The target was a response regulator receiver domain-containing protein from Pseudomonadota, possibly one domain of a longer chain: MPMDASPNHVARLTGKRVLVVEDEALVSMLIEDELRDAGAEVVGPAISVDDALRLVETAATAGGISAAVLDINLDGQHVAPVADQLAALNVPFLFATGYGANYDVGGHGAVPVVQKPFDLEQLVATVEALACASTRR

The starting design was a 78-residue minibinder: SGKMRRYVLHFARFIRRLVAENVGSQDLIASIDAIIEAVESGVDADDPAFQARFHRLQERILAAYLAELAEKRRREGQ

Structure prediction before any mutation:
Amino acid sequence: MPMDASPNHVARLTGKRVLVVEDEALVSMLIEDELRDAGAEVVGPAISVDDALRLVETAATAGGISAAVLDINLDGQHVAPVADQLAALNVPFLFATGYGANYDVGGHGAVPVVQKPFDLEQLVATVEALACASTRR
Amino acid sequence: SGKMRRYVLHFARFIRRLVAENVGSQDLIASIDAIIEAVESGVDADDPAFQARFHRLQERILAAYLAELAEKRRREGQ
């Protein structure tokens, strides 16, 4: 059965820069692969809170960040400082949670949460909704 | 759950491609194929023992991949 071949179908995140904060290398590579297949430029990945904070600061002066994927359980560190900085910059983001993890999202309870292992189509669709909503002004 | 099943199949196919292109280990390929076959034949992808088995395979793959990167780096330093 033929698929819809419209140009919009294959380039959902073209022109978008997406930050990935994830310390598990194969999971990070999988997320990066899916985002790049959708047309995104991947910023990072950042493997620690300190790396993520530095990347956010650098990217703010080099073209910005359209959306971010933040692993809540980043090597035992709270990701809230990264979320705080992104919020201050009006960068939308989602949290990824580890299998069976308890987490504290700080003051960011309205932010989308995707549980790992997640549906990768759902992950990309959520990033697209976040990144594209901010550009409709 | 259906989400876990789809995730495991997609991830296993991704790491199969990564191993085939960068590592070339037939033992790792066979192990990945066994994961795919188990899920396709109805093994519960949410089962903790299955997840532990898949996680251990992922660790082996990462180690093999990093070893290949290190060897490539050594050759380039000559």
């Amino acid at each position: 059965m033929p698929m819809d071949a419209s140009p919009n179908h294959v380039a959902r995140l073209t022109g978008k820069r997406v930050l990935v904060v994830e310390d598990e290398a194969l999971v990070s590579m999988l997320i990066e692969d899916e985002l790049r297949d959708a047309g995104a430029e991947v910023v990072g990945p950042a493997i620690s809170v300190d790396d993520a904070l530095r990347l956010v600061e650098t990217a703010a002066t080099a073209g910005g960040i359209s959306a971010a994927v933040l692993d809540i359980n980043l090597d035992g560190q709270h990701v809230a400082p990264v979320a705080d900085q992104l919020a201050a910059l009006n960068v939308p983001f989602l949290f990824a949670t580890g299998y069976g993890a308890n987490y504290d999202v700080g003051g960011h309870g309205a932010v989308p949460v995707v549980q790992k292992p997640f549906d990768l189509e759902q992950l990309v669709a959520t990033v697209e909704a976040l990144a594209c909503a901010s550009t409709r002004r | 759950s259906g989400k876990m099943r789809r995730y495991v199949l997609h991830f296993a196919r991704f790491i199969r491609r990564l191993v085939a292109e960068n590592v070339g280990s037939q033992d790792l390929i066979a192990s990945i194929d066994a994961i795919i076959e188990a899920v396709e034949s109805g093994v519960d992808a949410d089962d903790p023992a299955f997840q532990a088995r898949f996680h251990r395979l992922q660790e082996r793959i990462l180690a093999a991949y990093l070893a290949e990167l290190a060897e490539k780096r050594r050759r380039e330093g000559q």

The site centred on a target helix that presented a hydrophobic patch, A25, L26, V27, M29 and L30, followed by the acidic D33 and E34. Beside it lay the target's P117, F118, D119 and L120. The binder laid helix 1 across both regions, while helix 3 reached A25, L26 and M29. All structures and binding outcomes here were computed, and none was measured in an experiment. Each candidate carried mutations in the parent sequence, meaning the best binder design up to that point.

The first candidate was F11Y, on helix 1, where the phenylalanine lay against the target's L26, V27 and L30. It behaved in the model as an improved binder and became the parent sequence. Tyrosine kept the same partners, so the ring still covered the patch, but the contacts did not reveal what the hydroxyl added.

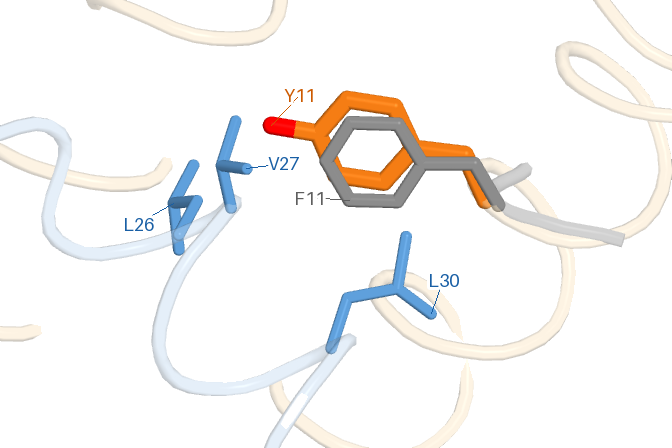
F11Y beside the target's L26, V27 and L30, with the old side chain in gray, the new one in orange and target residues in blue. Dashes in these pictures mark polar contacts in a single prediction; the description keeps to bonds found in a majority of the models.

Next came K3R and H10R, both on helix 1. The lysine had rested on the target's P117, and the histidine had hydrogen-bonded to E34 and touched L120. Predicted binding went up sharply, and both mutations were carried forward. R3 stayed on the proline, while R10 formed salt bridges with the target's D33 and E34 and lay against L30 and L120. Arginine plausibly suited this boundary, with a long aliphatic stem for the leucines and a charged tip for the acids, though its share of the gain was not isolated.

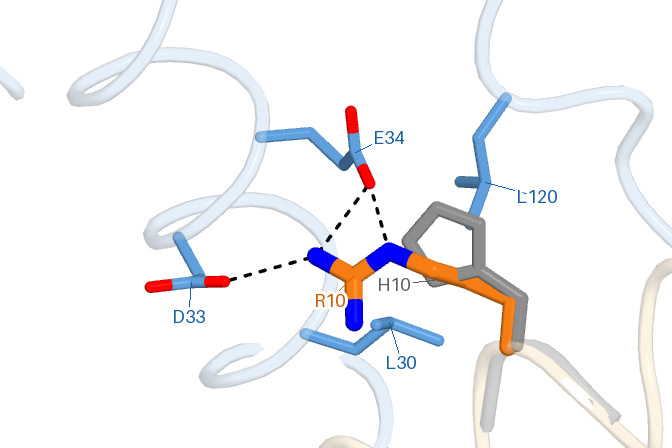
H10R with the target's L30, D33, E34 and L120.

R3I, Y11W and L62V were then built into the new parent sequence. The arginine had touched the target's P117, the tyrosine L26, V27 and L30, and the helix 3 leucine A25 and L26. This was predicted to be by far the weaker binder, and it could not be placed reliably on the target. Tryptophan may have crowded the patch, or the shorter, beta-branched residues may have lost reach and strained their helices.

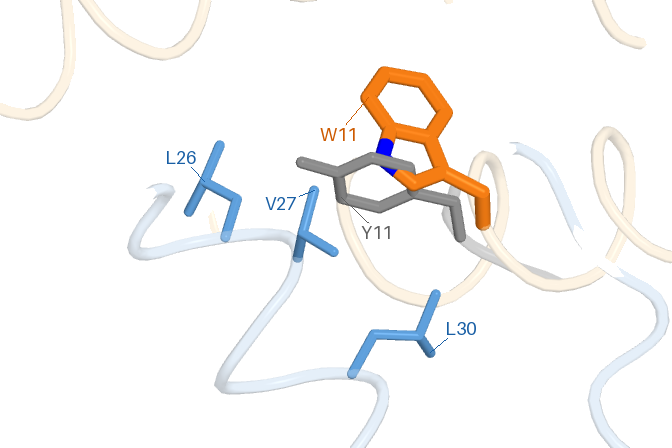
Y11W with the target's L26, V27 and L30.

S31D changed a helix 2 serine that made no lasting contact with the target. The sequence containing it was predicted to bind about as tightly as before, and it was not kept. The aspartate also stayed clear of the interface, which probably explained the indifference. The binder's I61 picked up a contact with the target's L26, without evident benefit.

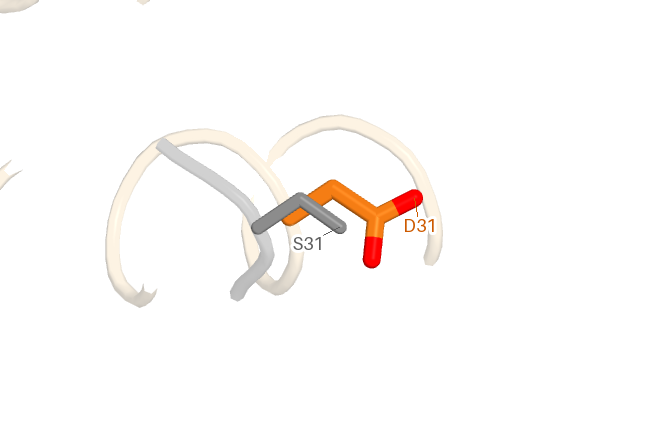
S31D, with no target residue near enough to be drawn.

E37D and S41N altered two more helix 2 residues that had no steady partner on the target. The variant behaved in the model as roughly equivalent to the parent sequence, which stayed in place. Neither new side chain engaged the target, so these positions seemed to accept modest polar exchanges.

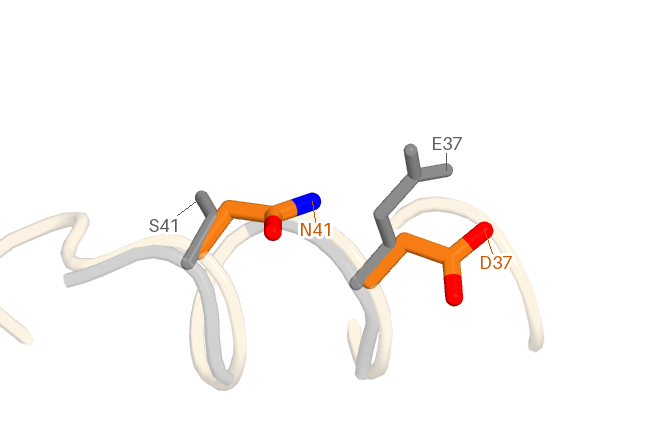
E37D and S41N, with no target residue within drawing range.

The following candidate combined M4F, F14Y and I15L on helix 1. The methionine had sat on the target's P117, the phenylalanine on M29, L30 and D33, and the isoleucine on L26. Predicted binding fell steeply, leaving no trustworthy arrangement of the complex. A rigid ring at position 4 or an added hydroxyl at 14 might have fitted poorly, but the three effects could not be separated.

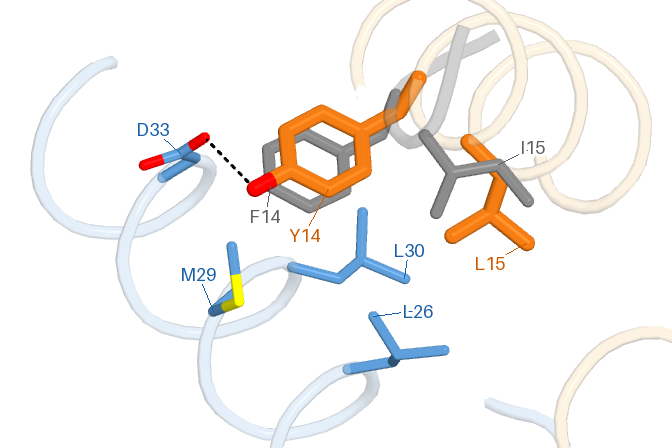
F14Y and I15L with the target's L26, M29, L30 and D33.

F14N, L18A and Y65H replaced binder residues that converged on the target's M29, the phenylalanine also reaching L30 and D33. The variant was computed to be much weaker than the parent sequence, with no dependable binding geometry. Every replacement was smaller and two were more polar, so together they probably stripped the hydrophobic cover from that methionine.

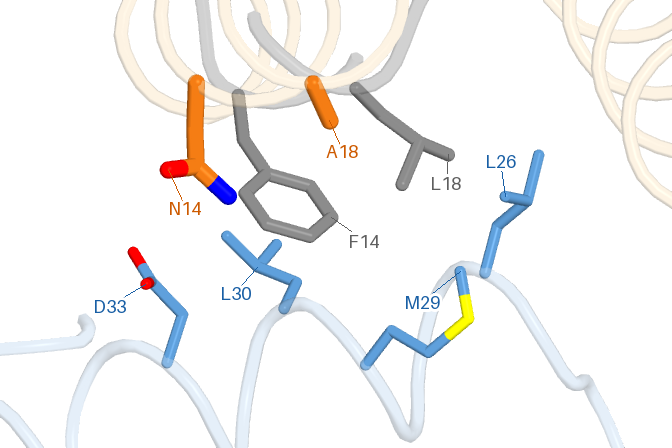
F14N and L18A, superimposed on the parent's pose, with the target's L26, M29, L30 and D33.

R10F stood alone, replacing the arginine that paired with the target's D33 and E34 and leaned on L30 and L120. This sequence was predicted to bind far more loosely, and its position on the target became uncertain. Here the loss belonged to one mutation. Phenylalanine could in principle meet the leucines but offered the carboxylates neither charge nor hydrogen bonds, suggesting that a polar partner for them mattered.

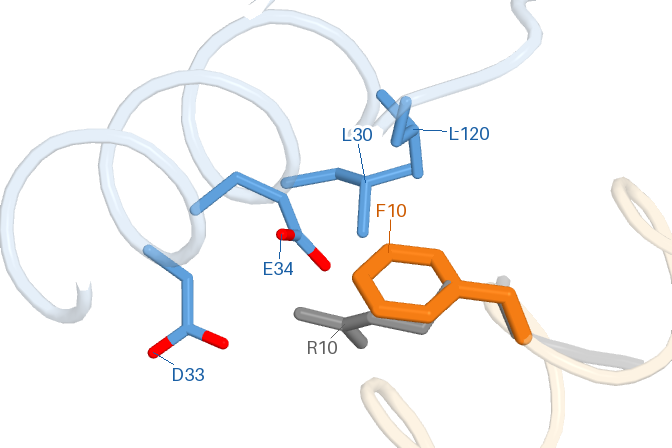
R10F, overlaid on the parent's pose, with the target's L30, D33, E34 and L120.

Y7F, R10E and F14L ran along one face of helix 1. The tyrosine had spanned the target's L30, P117 and F118, the arginine had engaged both acids along with L30 and L120, and the phenylalanine had covered M29, L30 and D33. The variant behaved in the model as a badly compromised binder, without a well-defined complex. Repulsion between the new glutamate and the target's acids was a likely cause, although the lost hydroxyl and ring could have contributed.

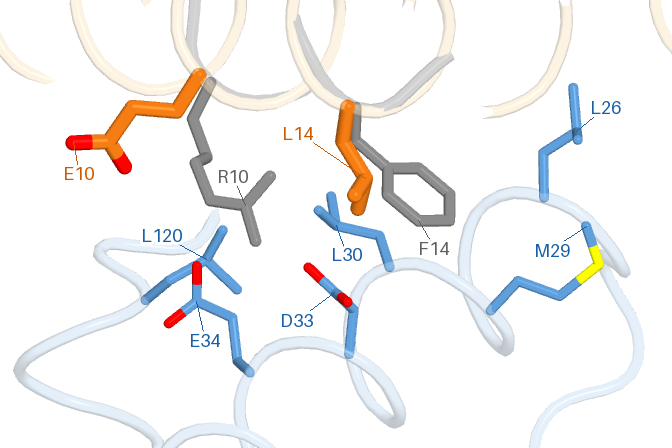
F14L and R10E, placed in the parent's pose, with the target's L26, M29, L30, D33, E34 and L120.

F14L appeared again with R17W. The phenylalanine had lain over the target's M29, L30 and D33, and the arginine, one turn along, had formed a salt bridge with D33. Predicted binding dropped heavily, and no reliable placement emerged. Leucine may have covered the patch less fully, while tryptophan brought a bulky, uncharged ring near the acid.

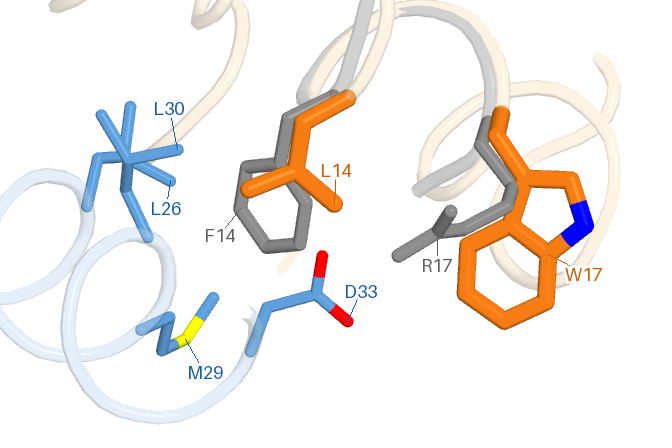
F14L and R17W, superimposed on the parent's pose, with the target's L26, M29, L30 and D33.

R3K and L62A changed the arginine on the target's P117 and the leucine on A25 and L26. This variant was predicted to be much the weaker binder, and its docking was unresolved. Lysine had already occupied position 3 in the starting design, so suspicion fell more on alanine's short reach toward the patch, though neither mutation was tested alone.

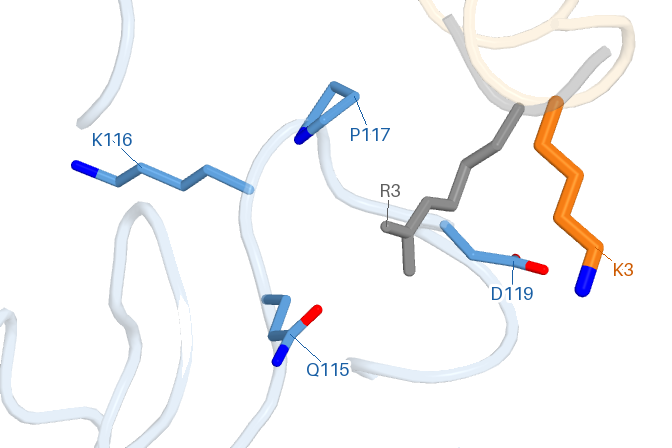
R3K, overlaid on the parent's pose, with the target's Q115, K116, P117 and D119.

R17F and Y65S exchanged the arginine paired with the target's D33 and the helix 3 tyrosine resting on M29. The sequence was computed to bind far less tightly, with no settled orientation. Serine probably left the methionine less covered, and phenylalanine may have been an awkward neighbour for the acid.

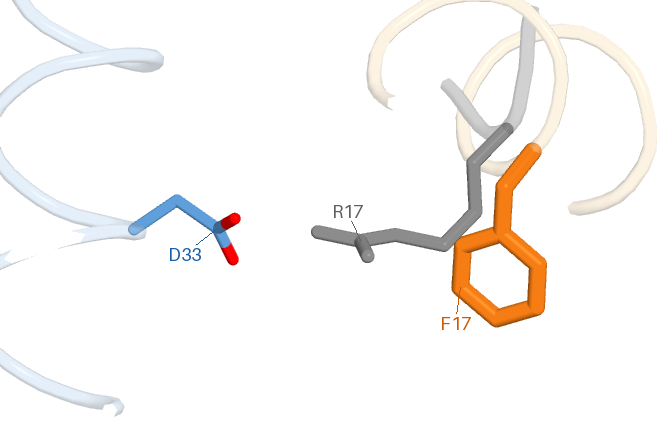
R17F, placed in the parent's pose, with the target's D33.

F14M and Y65D replaced the aromatic rings flanking the target's M29, the first of which also touched L30 and D33. The variant behaved in the model as a severely compromised binder whose placement could not be trusted. A flexible methionine may not have reproduced the flat ring, and aspartate put negative charge where a hydrophobic contact had been.

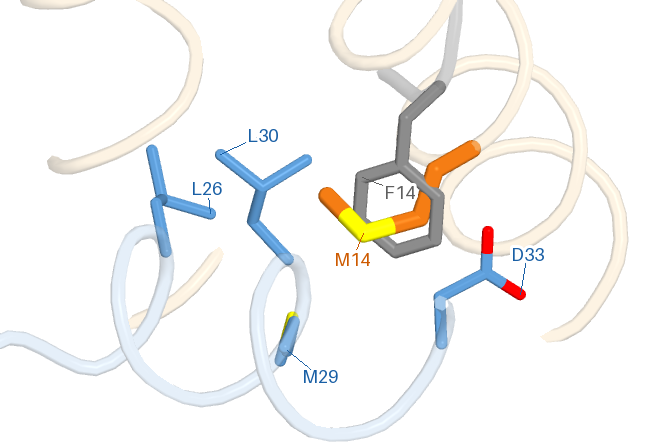
F14M with the target's L26, M29, L30 and D33.

Y11M, I15L and Q58L surrounded the target's L26. The tyrosine had contacted it along with V27 and L30, the isoleucine had rested on it, and the helix 3 glutamine had only grazed it. Predicted binding went up, and all three mutations entered the parent sequence. M11 kept V27 and L30 but let go of L26, which both L15 and L58 now lay against. The gain plausibly came from better joint packing and could not be assigned to one residue. Position 11 evidently did not require a ring, and I15L looked less likely to have caused the earlier loss with M4F and F14Y.

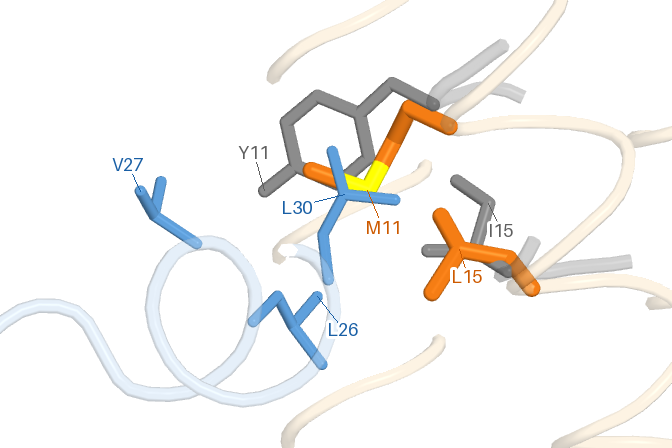
Y11M and I15L with the target's L26, V27 and L30.

F14W and Y65I were built on this parent sequence, again replacing the rings on the target's M29, with the phenylalanine also on L30 and D33. The variant was predicted to be substantially weaker. W14 kept those partners and added a hydrogen bond to D33, whereas I65 left M29 and merely brushed L26. The binder's Y7 and R10 both lost the target's L30, and R10 lost its salt bridge to D33. The larger indole may have displaced helix 1, giving up more than its hydrogen bond returned, though the change at 65 could have mattered as much.

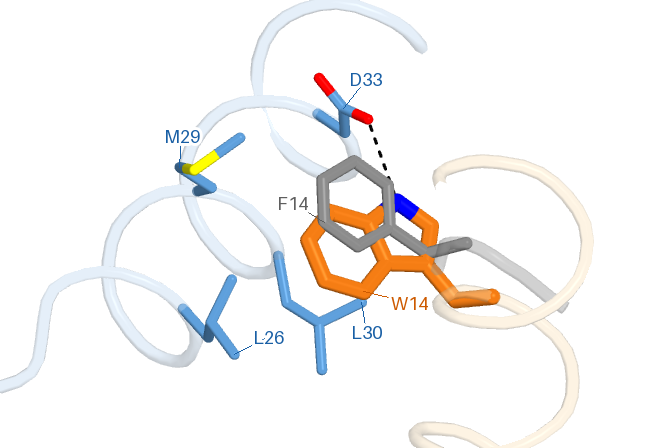
F14W with the target's L26, M29, L30 and D33.

Y7I, R17M and L58M changed the tyrosine spanning the target's L30, P117 and F118, the arginine paired with D33, and the leucine on L26. This sequence was predicted to bind much more loosely and had no credible docked arrangement. Isoleucine was perhaps too short to join the target's helix and loop as the ring had, but the other mutations could not be excluded.

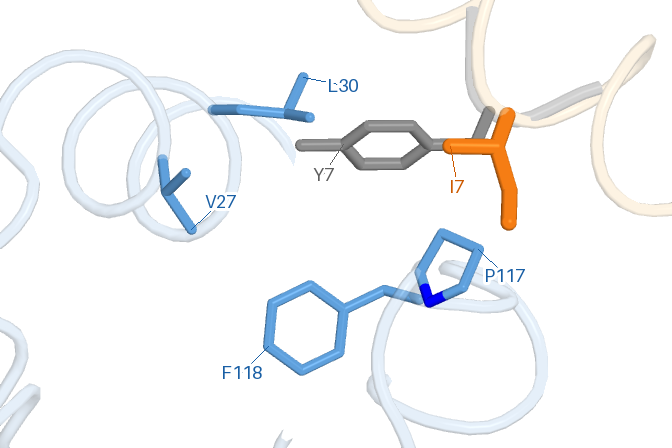
Y7I, superimposed on the parent's pose, with the target's V27, L30, P117 and F118.

R17Q and L58E replaced the same arginine on the target's D33 and the leucine on L26. The variant behaved in the model as about equivalent to the parent sequence and was not adopted. Q17 made no persistent contact, E58 still lay against L26, presumably through its methylenes, and the binder's M11 gained a contact there too. The salt bridge from position 17 thus seemed dispensable in this setting, so its removal alone probably did not explain the earlier losses. Nor did position 58 strictly need a hydrophobic residue.

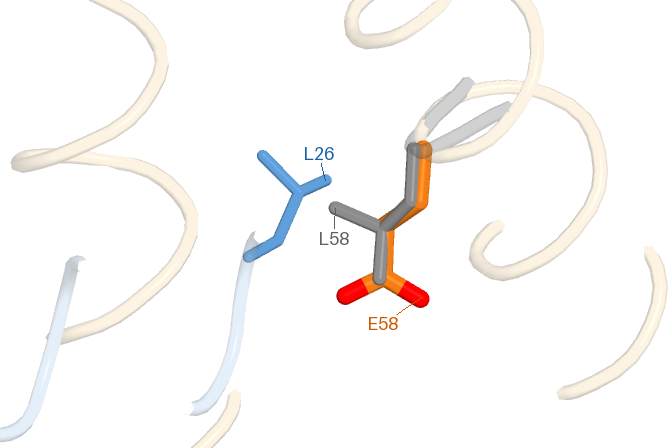
L58E with the target's L26.

The best design overall carried K3R, H10R, F11M, I15L and Q58L, and was predicted to bind far better than the start, with a confidently modelled interface: SGRMRRYVLRMARFLRRLVAENVGSQDLIASIDAIIEAVESGVDADDPAFQARFHRLLERILAAYLAELAEKRRREGQ

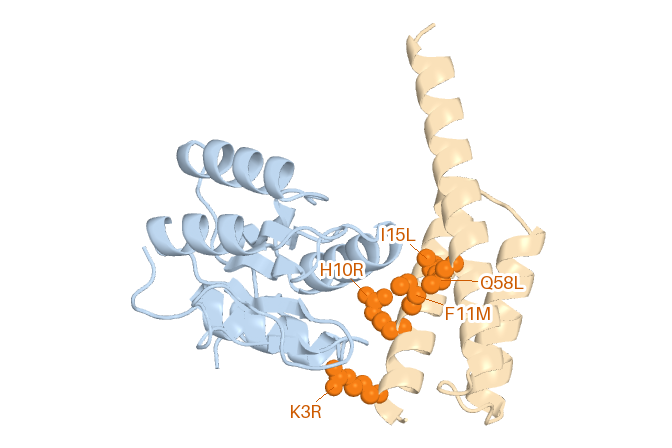
The final complex, with the target in pale blue, the binder in pale orange and side chains differing from the start as orange spheres.

The predictions favored a binder that covered the target's hydrophobic patch closely and met the adjoining acids with positive charge. The clearest preference was arginine at binder position 10, bridging the target's D33 and E34 while lying on L30 and L120. Along the target's loop, the binder's M4 rested on P117, R3 hydrogen-bonded to that proline's backbone, R6 paired with D119, and Y7 linked P117 and F118 to L30. On the patch, the favored binder set was M11 on V27 and L30, leucines at 15, 58 and 62 around L26, and F14, L18 and Y65 around M29.

The models argued against an aromatic or acidic residue at binder position 10, against shortening L62, and against replacing Y7, F14 or Y65, although only R10F was isolated among those losses. There was more latitude at 17 and 58, which accepted glutamine and glutamate together, and the polar exchanges on helix 2 left predicted binding essentially unchanged.